A nanobody against an SmpA/OmlA domain lipoprotein

The target is a bacterial lipoprotein containing an SmpA/OmlA domain, and the binder is a nanobody, a single antibody variable domain.

Target sequence: MRRFAIAGALALLCACVTVGNKFDPAKADQLTPGTSTIADATRLLGPISAETNMPDGTKLLQWQYSRGTAVGTGSGAHMAILFDTQGRMVRIAHRSTTKVH

Starting nanobody: EVQLVESGGGTVQPGGSLRLSCEVSGTTFDILSMGWDRQAPGKQRELVATISNDGSIKYADSVKGRFAISRDKDKNTVYLEMNNLKPEDTAVYYCDVETYDRRLKPTTRSWGQGTQVTVSS

Here is the predicted structure of the unmutated complex.
Amino acid sequence: MRRFAIAGALALLCACVTVGNKFDPAKADQLTPGTSTIADATRLLGPISAETNMPDGTKLLQWQYSRGTAVGTGSGAHMAILFDTQGRMVRIAHRSTTKVH
Amino acid sequence: EVQLVESGGGTVQPGGSLRLSCEVSGTTFDILSMGWDRQAPGKQRELVATISNDGSIKYADSVKGRFAISRDKDKNTVYLEMNNLKPEDTAVYYCDVETYDRRLKPTTRSWGQGTQVTVSS
Repeated sequence: MRRFAIAGALALLCACVTVGNKFDPAKADQLTPGTSTIADATRLLGPISAETNMPDGTKLLQWQYSRGTAVGTGSGAHMAILFDTQGRMVRIAHRSTTKVH
Repeated sequence: EVQLVESGGGTVQPGGSLRLSCEVSGTTFDILSMGWDRQAPGKQRELVATISNDGSIKYADSVKGRFAISRDKDKNTVYLEMNNLKPEDTAVYYCDVETYDRRLKPTTRSWGQGTQVTVSS
């Protein structure tokens, strides 16, 4: 019967695995270059995955996660934001989303 | 890319013990230090313990005498022995590693996804 197949498919869809801390990349659009701080970025995007301290005193902060299912589908996001020596946002250095069908 | 895999978290009663471990892989840069941070709900991530490449160890005051950090250089693995656990130790515990690129001179600190430690009566 069709009900058995639907129940089986729902069980498989619940087996998702996330690596990293999931965040919404669209929330980076609420950040304003020159104004927003590191605290603003972590409030919107969550805990950072990496912090690179440059010799000139600037910082590159990165957020990254990936999510996969038992059937091989997946998604992820990577955001890198540059902050000046005073902790003010300079620019988004990199942003990407990935989807594996 | 640097990969950090934490394990050993869980739920224990007050006075209990847990051992966290973290394996670091995927880097060709020099490792300057390895350590543990934690973040309780609504709080900032805070340093718990760090072990530097030269063997120097640093602890947060709140865990001195109760927690012990160690590492296995052959496996690039850092451990945190947590003893006499208290409810205020409840947090997500993050492994961290600090690396250094000799050519370009930046330092990078990277954190794992974290492992939950819950101390409840």

Residues are numbered sequentially along each chain, without an antibody numbering scheme. The site is a target strand running from Ser49 to Met54, the loop residues at either end, and a nearby stretch from Val19 to Asn21. All the structures and effects described here are computed predictions, with nothing measured.

In the starting model, the nanobody's CDR3 loop and the framework after it run alongside this strand. Binder Thr107, Arg109 and Trp111 form backbone-to-backbone hydrogen bonds with target Asn53, Glu51 and Ser49, respectively, as strands do in a β-sheet. Binder Pro106 and Thr108 rest against target Thr52, to which Thr108 also hydrogen-bonds, and Trp111 lies against target Ile48, Ala50 and Glu51. Framework residues Arg45 and Gln113 hydrogen-bond to the backbone of target Ile48 and Gly20, respectively. Each round edits the best nanobody so far, called the parent, and is compared with it.

With R109L, the predicted affinity of the binder for the target falls steeply. Arg109 in CDR3 pairs its backbone with target Glu51, whereas the leucine variant cannot be placed on the target with confidence. Leucine has the same backbone groups, so the side chain presumably matters, perhaps because a positive charge suits the acidic glutamate. The parent keeps arginine.

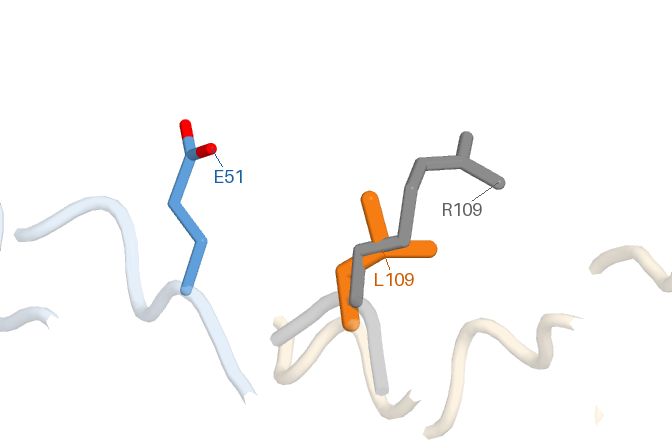
R109L near target Glu51, with the variant laid onto the parent's pose, the old side chain gray, the new one orange and the target residue blue. Throughout, dashed lines are the polar contacts of just the one model drawn; a bond that most other predictions lack is treated as absent in the text.

If this binder is edited by T107I, it is predicted to bind far less strongly. Thr107 in CDR3 makes a backbone hydrogen bond with target Asn53, and with isoleucine no reliable binding arrangement emerges. Both residues branch at the β-carbon and suit strands, so the contacts offer no clear explanation. The edit is dropped.

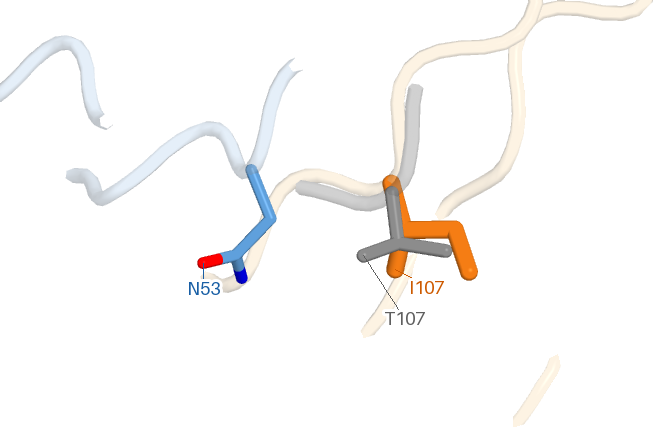
T107I beside target Asn53.

The predicted outcome of S110V for engagement of the target is an improvement. Both side chains at this CDR3 position only graze target Ser49 and Ala50. Elsewhere, binder Tyr94 gains a hydrogen bond to target Asn21 and Trp111 settles against Ser49, while Gln113 loses its packing against Gly20. Valine favors an extended backbone, so it may steady the strand between the paired residues 109 and 111. This variant becomes the parent.

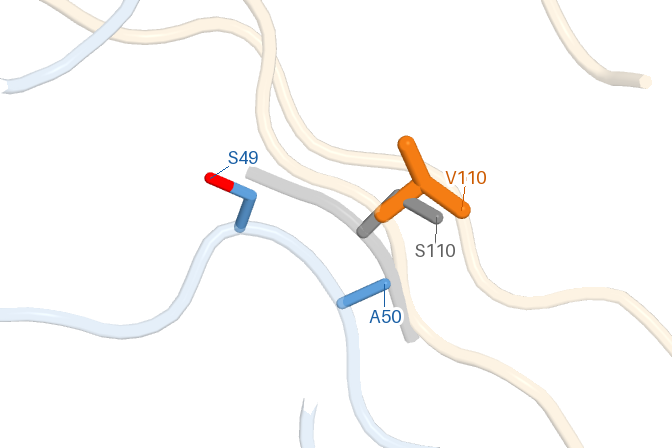
S110V beside target Ser49 and Ala50.

For the edit L104F, the prediction is that binding improves. Leucine and phenylalanine at this CDR3 position both make only glancing contact with target Pro55, so no new contact accounts for the gain. The larger, flat ring may influence how the loop sits. Phe104 joins Val110 in the parent.

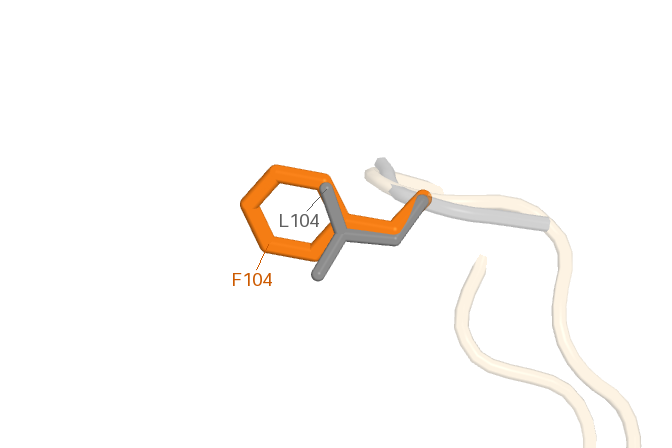
L104F, with no target residue close enough to be drawn.

If we introduce R109K, we can expect binding to stay about steady. Lysine preserves the backbone hydrogen bond to target Glu51 and, like arginine, carries a positive charge on a long, flexible chain. This fits the idea that charge helps here, although the modelled contact is through the backbone and does not establish a salt bridge. With nothing gained, Arg109 stays.

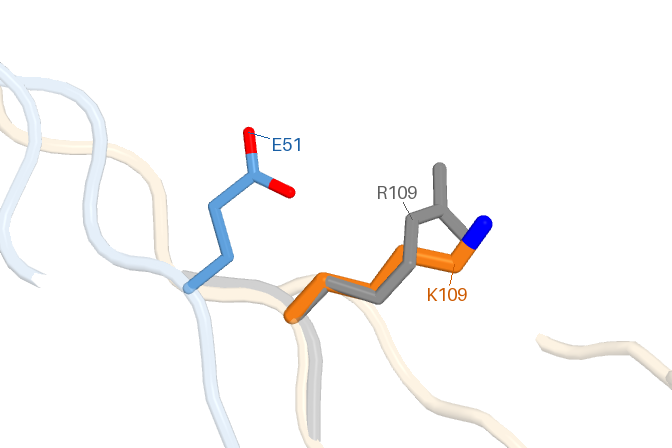
R109K beside target Glu51.

F104P seems, in the model, to diminish affinity. Proline skims target Pro55 just as phenylalanine does, but the far end of the interface changes. Binder Tyr94 loses its hydrogen bond to target Asn21, and Gln113 leaves Val19 to lie against Gly20 and hydrogen-bond to its backbone. Proline restricts backbone angles, which may reshape the loop in a way felt along the strand. Phe104 is retained.

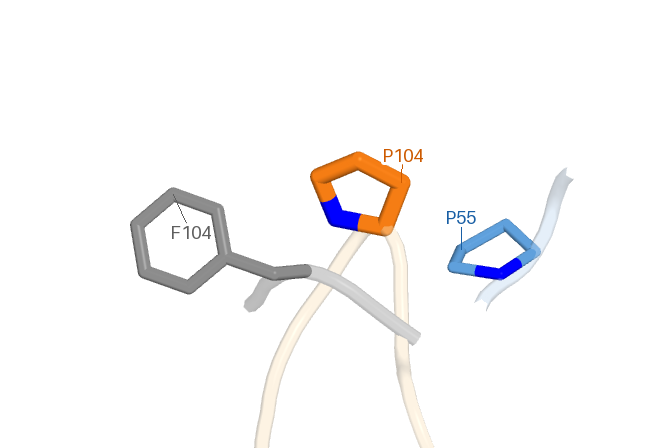
F104P near target Pro55.

With V110S, the computed affinity falls. This restores the original serine in a parent that now carries Phe104. Contact with target Ser49 and Ala50 remains marginal, and binder Gln113 regains its packing against Gly20, evidently without compensating. Valine is thus preferred in both backgrounds, which supports a role in shaping the strand, and it stays.

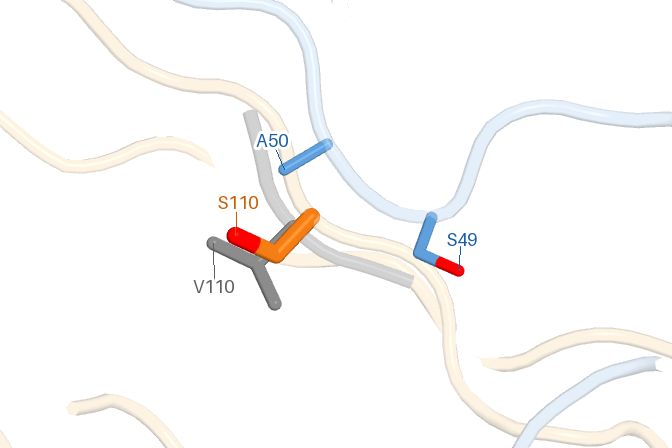
V110S beside target Ser49 and Ala50.

Edited by P106F, the binder is expected to hold the target more strongly. In the current parent, Pro106 of CDR3 only brushes the target from Thr52 to Pro55, whereas phenylalanine lies against Thr52, Met54 and Pro55, a largely nonpolar surface. The edit also frees the backbone from proline's ring just before the paired strand, and this round cannot separate the two effects. Phe106 is carried forward.

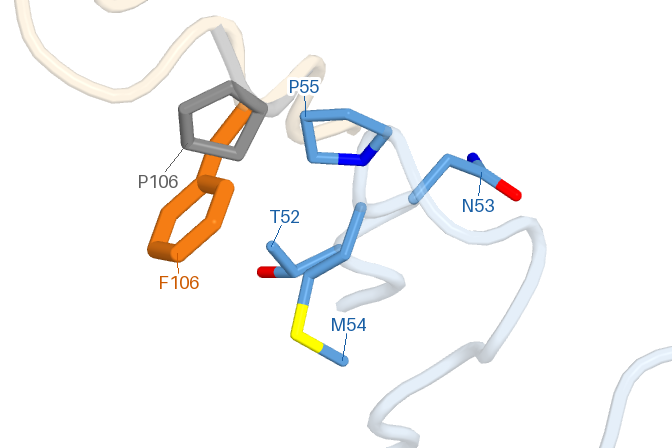
P106F with target Thr52, Asn53, Met54 and Pro55.

The predicted outcome of K105G is essentially no change. Lysine and glycine at this CDR3 position are both at the fringe of target Asn53 and Pro55. The binder shifts on the target, but removing the whole side chain carries no evident cost, suggesting that it contributes little. The parent keeps Lys105.

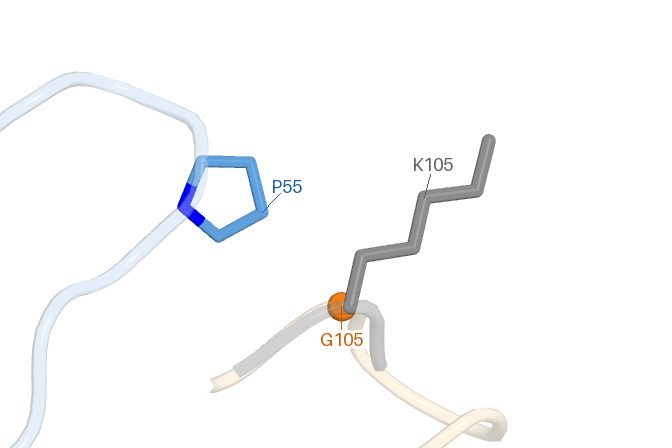
K105G near target Pro55.

When the edit is T108I, predicted binding worsens sharply. Thr108 in CDR3 hydrogen-bonds to target Thr52, and the isoleucine variant has no dependable position on the target. Isoleucine keeps the β-branch but replaces the hydroxyl with a larger hydrocarbon group. The likely cause is the loss of that polar group, crowding, or both. Thr108 remains.

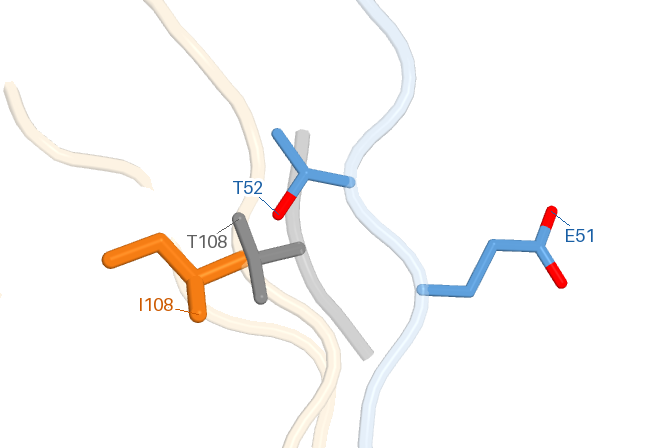
T108I near target Glu51 and Thr52, with the variant laid onto the parent's pose.

If we introduce F106Y, the model shows much the same binding. Tyrosine covers target Thr52, Met54 and Pro55 as phenylalanine does, although the binder's placement changes. The added hydroxyl appears to be accommodated without bringing any advantage, so the parent keeps Phe106.

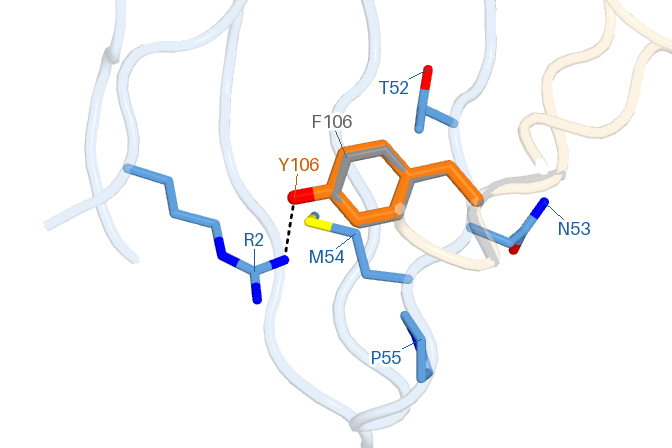
F106Y with target Arg2, Thr52, Asn53, Met54 and Pro55, the parent laid onto the new pose.

R109G seems to diminish predicted affinity severely. The parent's backbone pairing with target Glu51 gives way to a complex too uncertain to interpret. Glycine removes the positive charge, as leucine does, and also makes the middle of the strand more flexible, and either change could contribute. The edit is discarded.

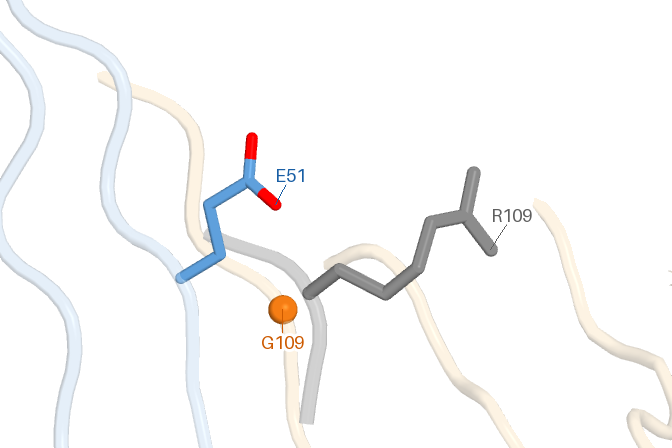
R109G near target Glu51, with the variant laid onto the parent's pose.

With F106T, the modelled affinity stays about where it was. Threonine still sits against target Thr52 and Met54 but lacks phenylalanine's close contact with Pro55. An aromatic ring therefore seems unnecessary, and the earlier gain may owe more to removing proline. The parent is unchanged.

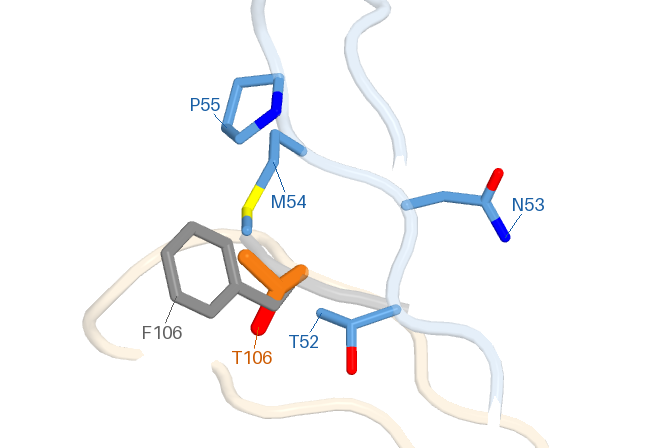
F106T with target Thr52, Asn53, Met54 and Pro55.

If the binder is edited by F104Y, it is predicted to bind about as strongly. Both rings stay at the margin of target Pro55, though the binder moves relative to the target. Whatever phenylalanine offers over leucine and proline, tyrosine appears to offer too, which points to the aromatic ring they share. Phe104 stays.

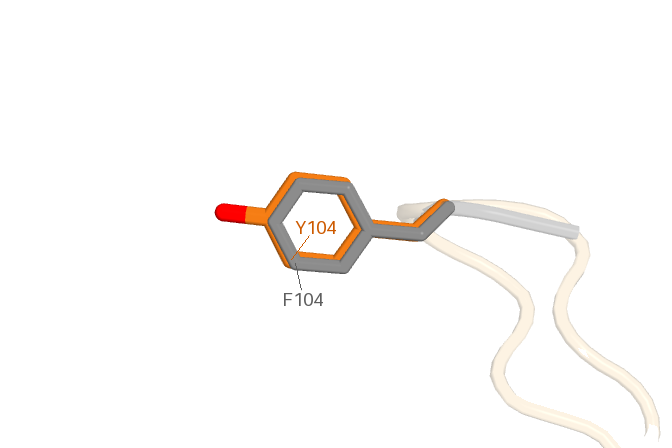
F104Y, with the parent laid onto the new pose and no target residue close enough to be drawn.

The predicted outcome of R109L, now made in a parent with Phe104, Phe106 and Val110, is a large loss. Arginine pairs with target Glu51, while the leucine variant again yields no trustworthy complex. The gains elsewhere in CDR3 apparently cannot cover for this position, and arginine is kept.

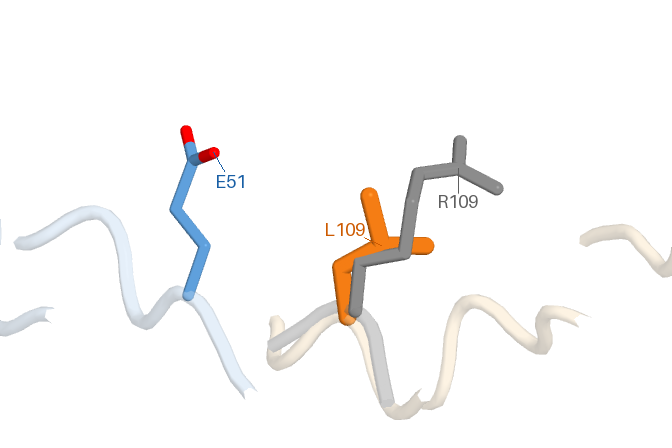
R109L near target Glu51, with the variant laid onto the current parent's pose.

For R109H, the prediction is that binding worsens greatly. Histidine keeps the backbone hydrogen bond to target Glu51, but the binder shifts, and its framework loses the hydrogen bonds from Arg45 to target Ile48 and from Tyr94 to target Asn21. Backbone pairing alone is evidently not enough. Histidine is shorter than arginine or lysine and mostly uncharged at neutral pH, consistent with a need for a long, positive side chain. Arg109 remains.

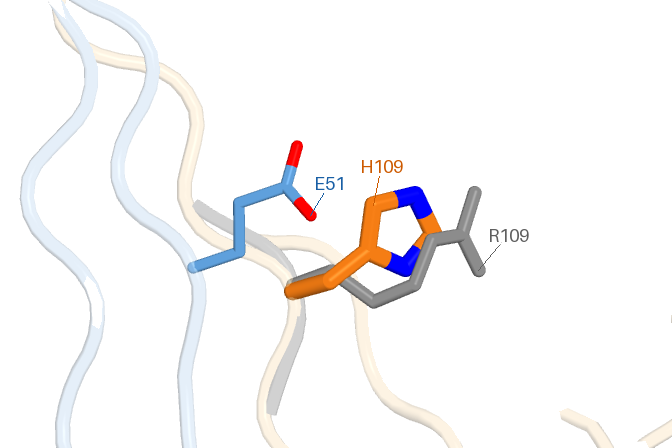
R109H beside target Glu51.

If we introduce T107I into the current parent, we see roughly steady predicted binding. Isoleucine keeps threonine's backbone hydrogen bond with target Asn53. The same edit is very costly in the starting nanobody, so its effect depends on the background. The adopted edits may together make the interface more tolerant, though we cannot say which is responsible. Thr107 is retained.

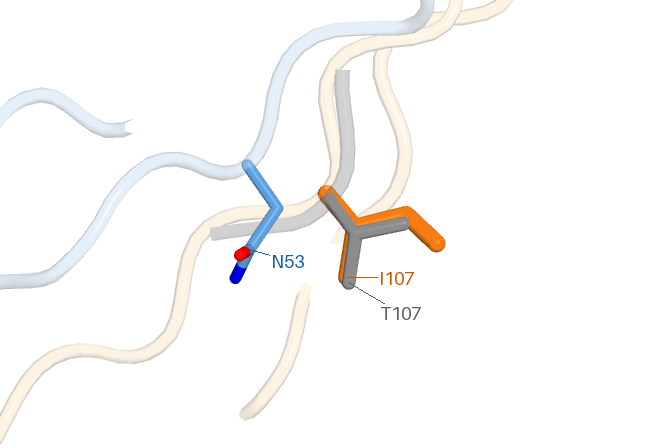
T107I in the current parent, beside target Asn53.

T107Q seems to leave the computed affinity intact. Glutamine preserves the backbone pairing with target Asn53 and adds a further hydrogen bond to that residue. An extra bond need not help, since polar groups give up bonds to water in forming it and a flexible side chain loses freedom. The parent keeps threonine.

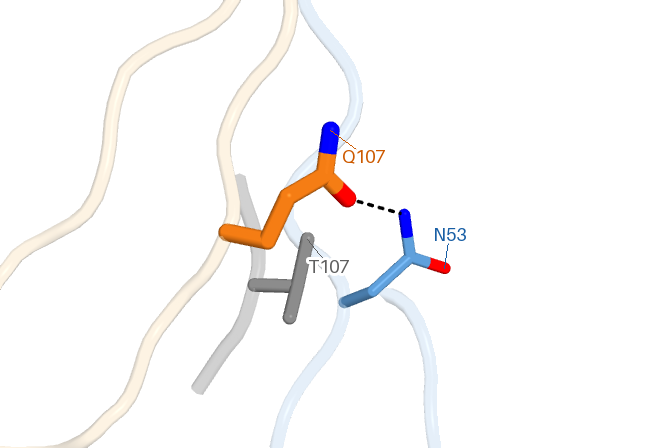
T107Q beside target Asn53.

With F106S, the predicted affinity is about unchanged. Serine makes only light contact with the target from Thr52 to Pro55, giving up phenylalanine's close fit at no clear cost. Proline makes similarly light contact yet fares worse than phenylalanine, so the best inference is that its backbone restriction is the handicap. Phe106 stays.

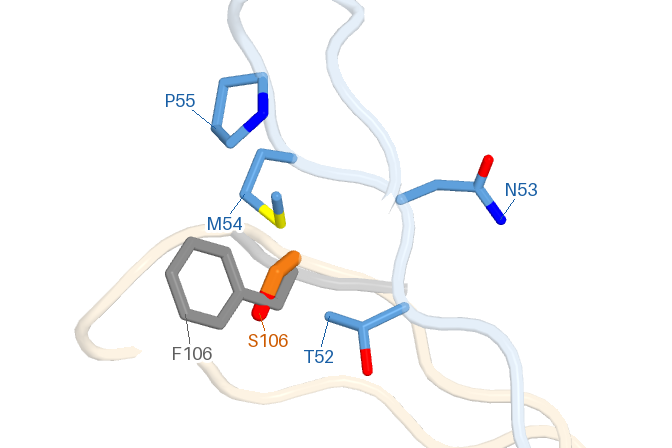
F106S with target Thr52, Asn53, Met54 and Pro55.

The best design overall carries L104F, P106F and S110V. It is predicted to bind far better than the starting nanobody, although its modelled interface is only moderately confident.

Final nanobody: EVQLVESGGGTVQPGGSLRLSCEVSGTTFDILSMGWDRQAPGKQRELVATISNDGSIKYADSVKGRFAISRDKDKNTVYLEMNNLKPEDTAVYYCDVETYDRRFKFTTRVWGQGTQVTVSS

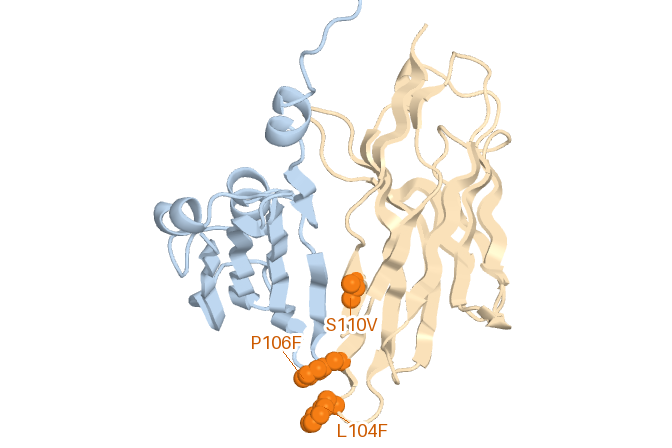
The whole final complex, with the target pale blue, the binder pale orange and the side chains that differ from the start shown as orange spheres.

The predictions favor a binder that lays a strand alongside the target's, with binder positions 107, 109 and 111 pairing with the backbone of target Asn53, Glu51 and Ser49. Position 109 is best filled by a long, positive side chain, arginine or lysine. Position 108 favors threonine, hydrogen-bonded to target Thr52, although only one alternative is tested. In the framework, Trp111 covers target Ile48, Ala50 and Glu51, Arg45 bonds to the Ile48 backbone, Tyr94 bonds to Asn21, and Gln113 rests on Val19 and Gly20. These framework residues are never edited, so their importance is inferred from contacts alone.

Around this core, the predictions favor valine over serine at binder position 110 and an aromatic ring at 104, even though both make little contact with the target. Position 106 accepts phenylalanine, tyrosine, threonine or serine, and 105 can lose its side chain. Position 107 accepts threonine, glutamine or isoleucine in the improved binder, though isoleucine is costly in the starting one. The residues the predictions advise against are leucine, glycine or histidine at 109, isoleucine at 108, and proline at 104 or 106.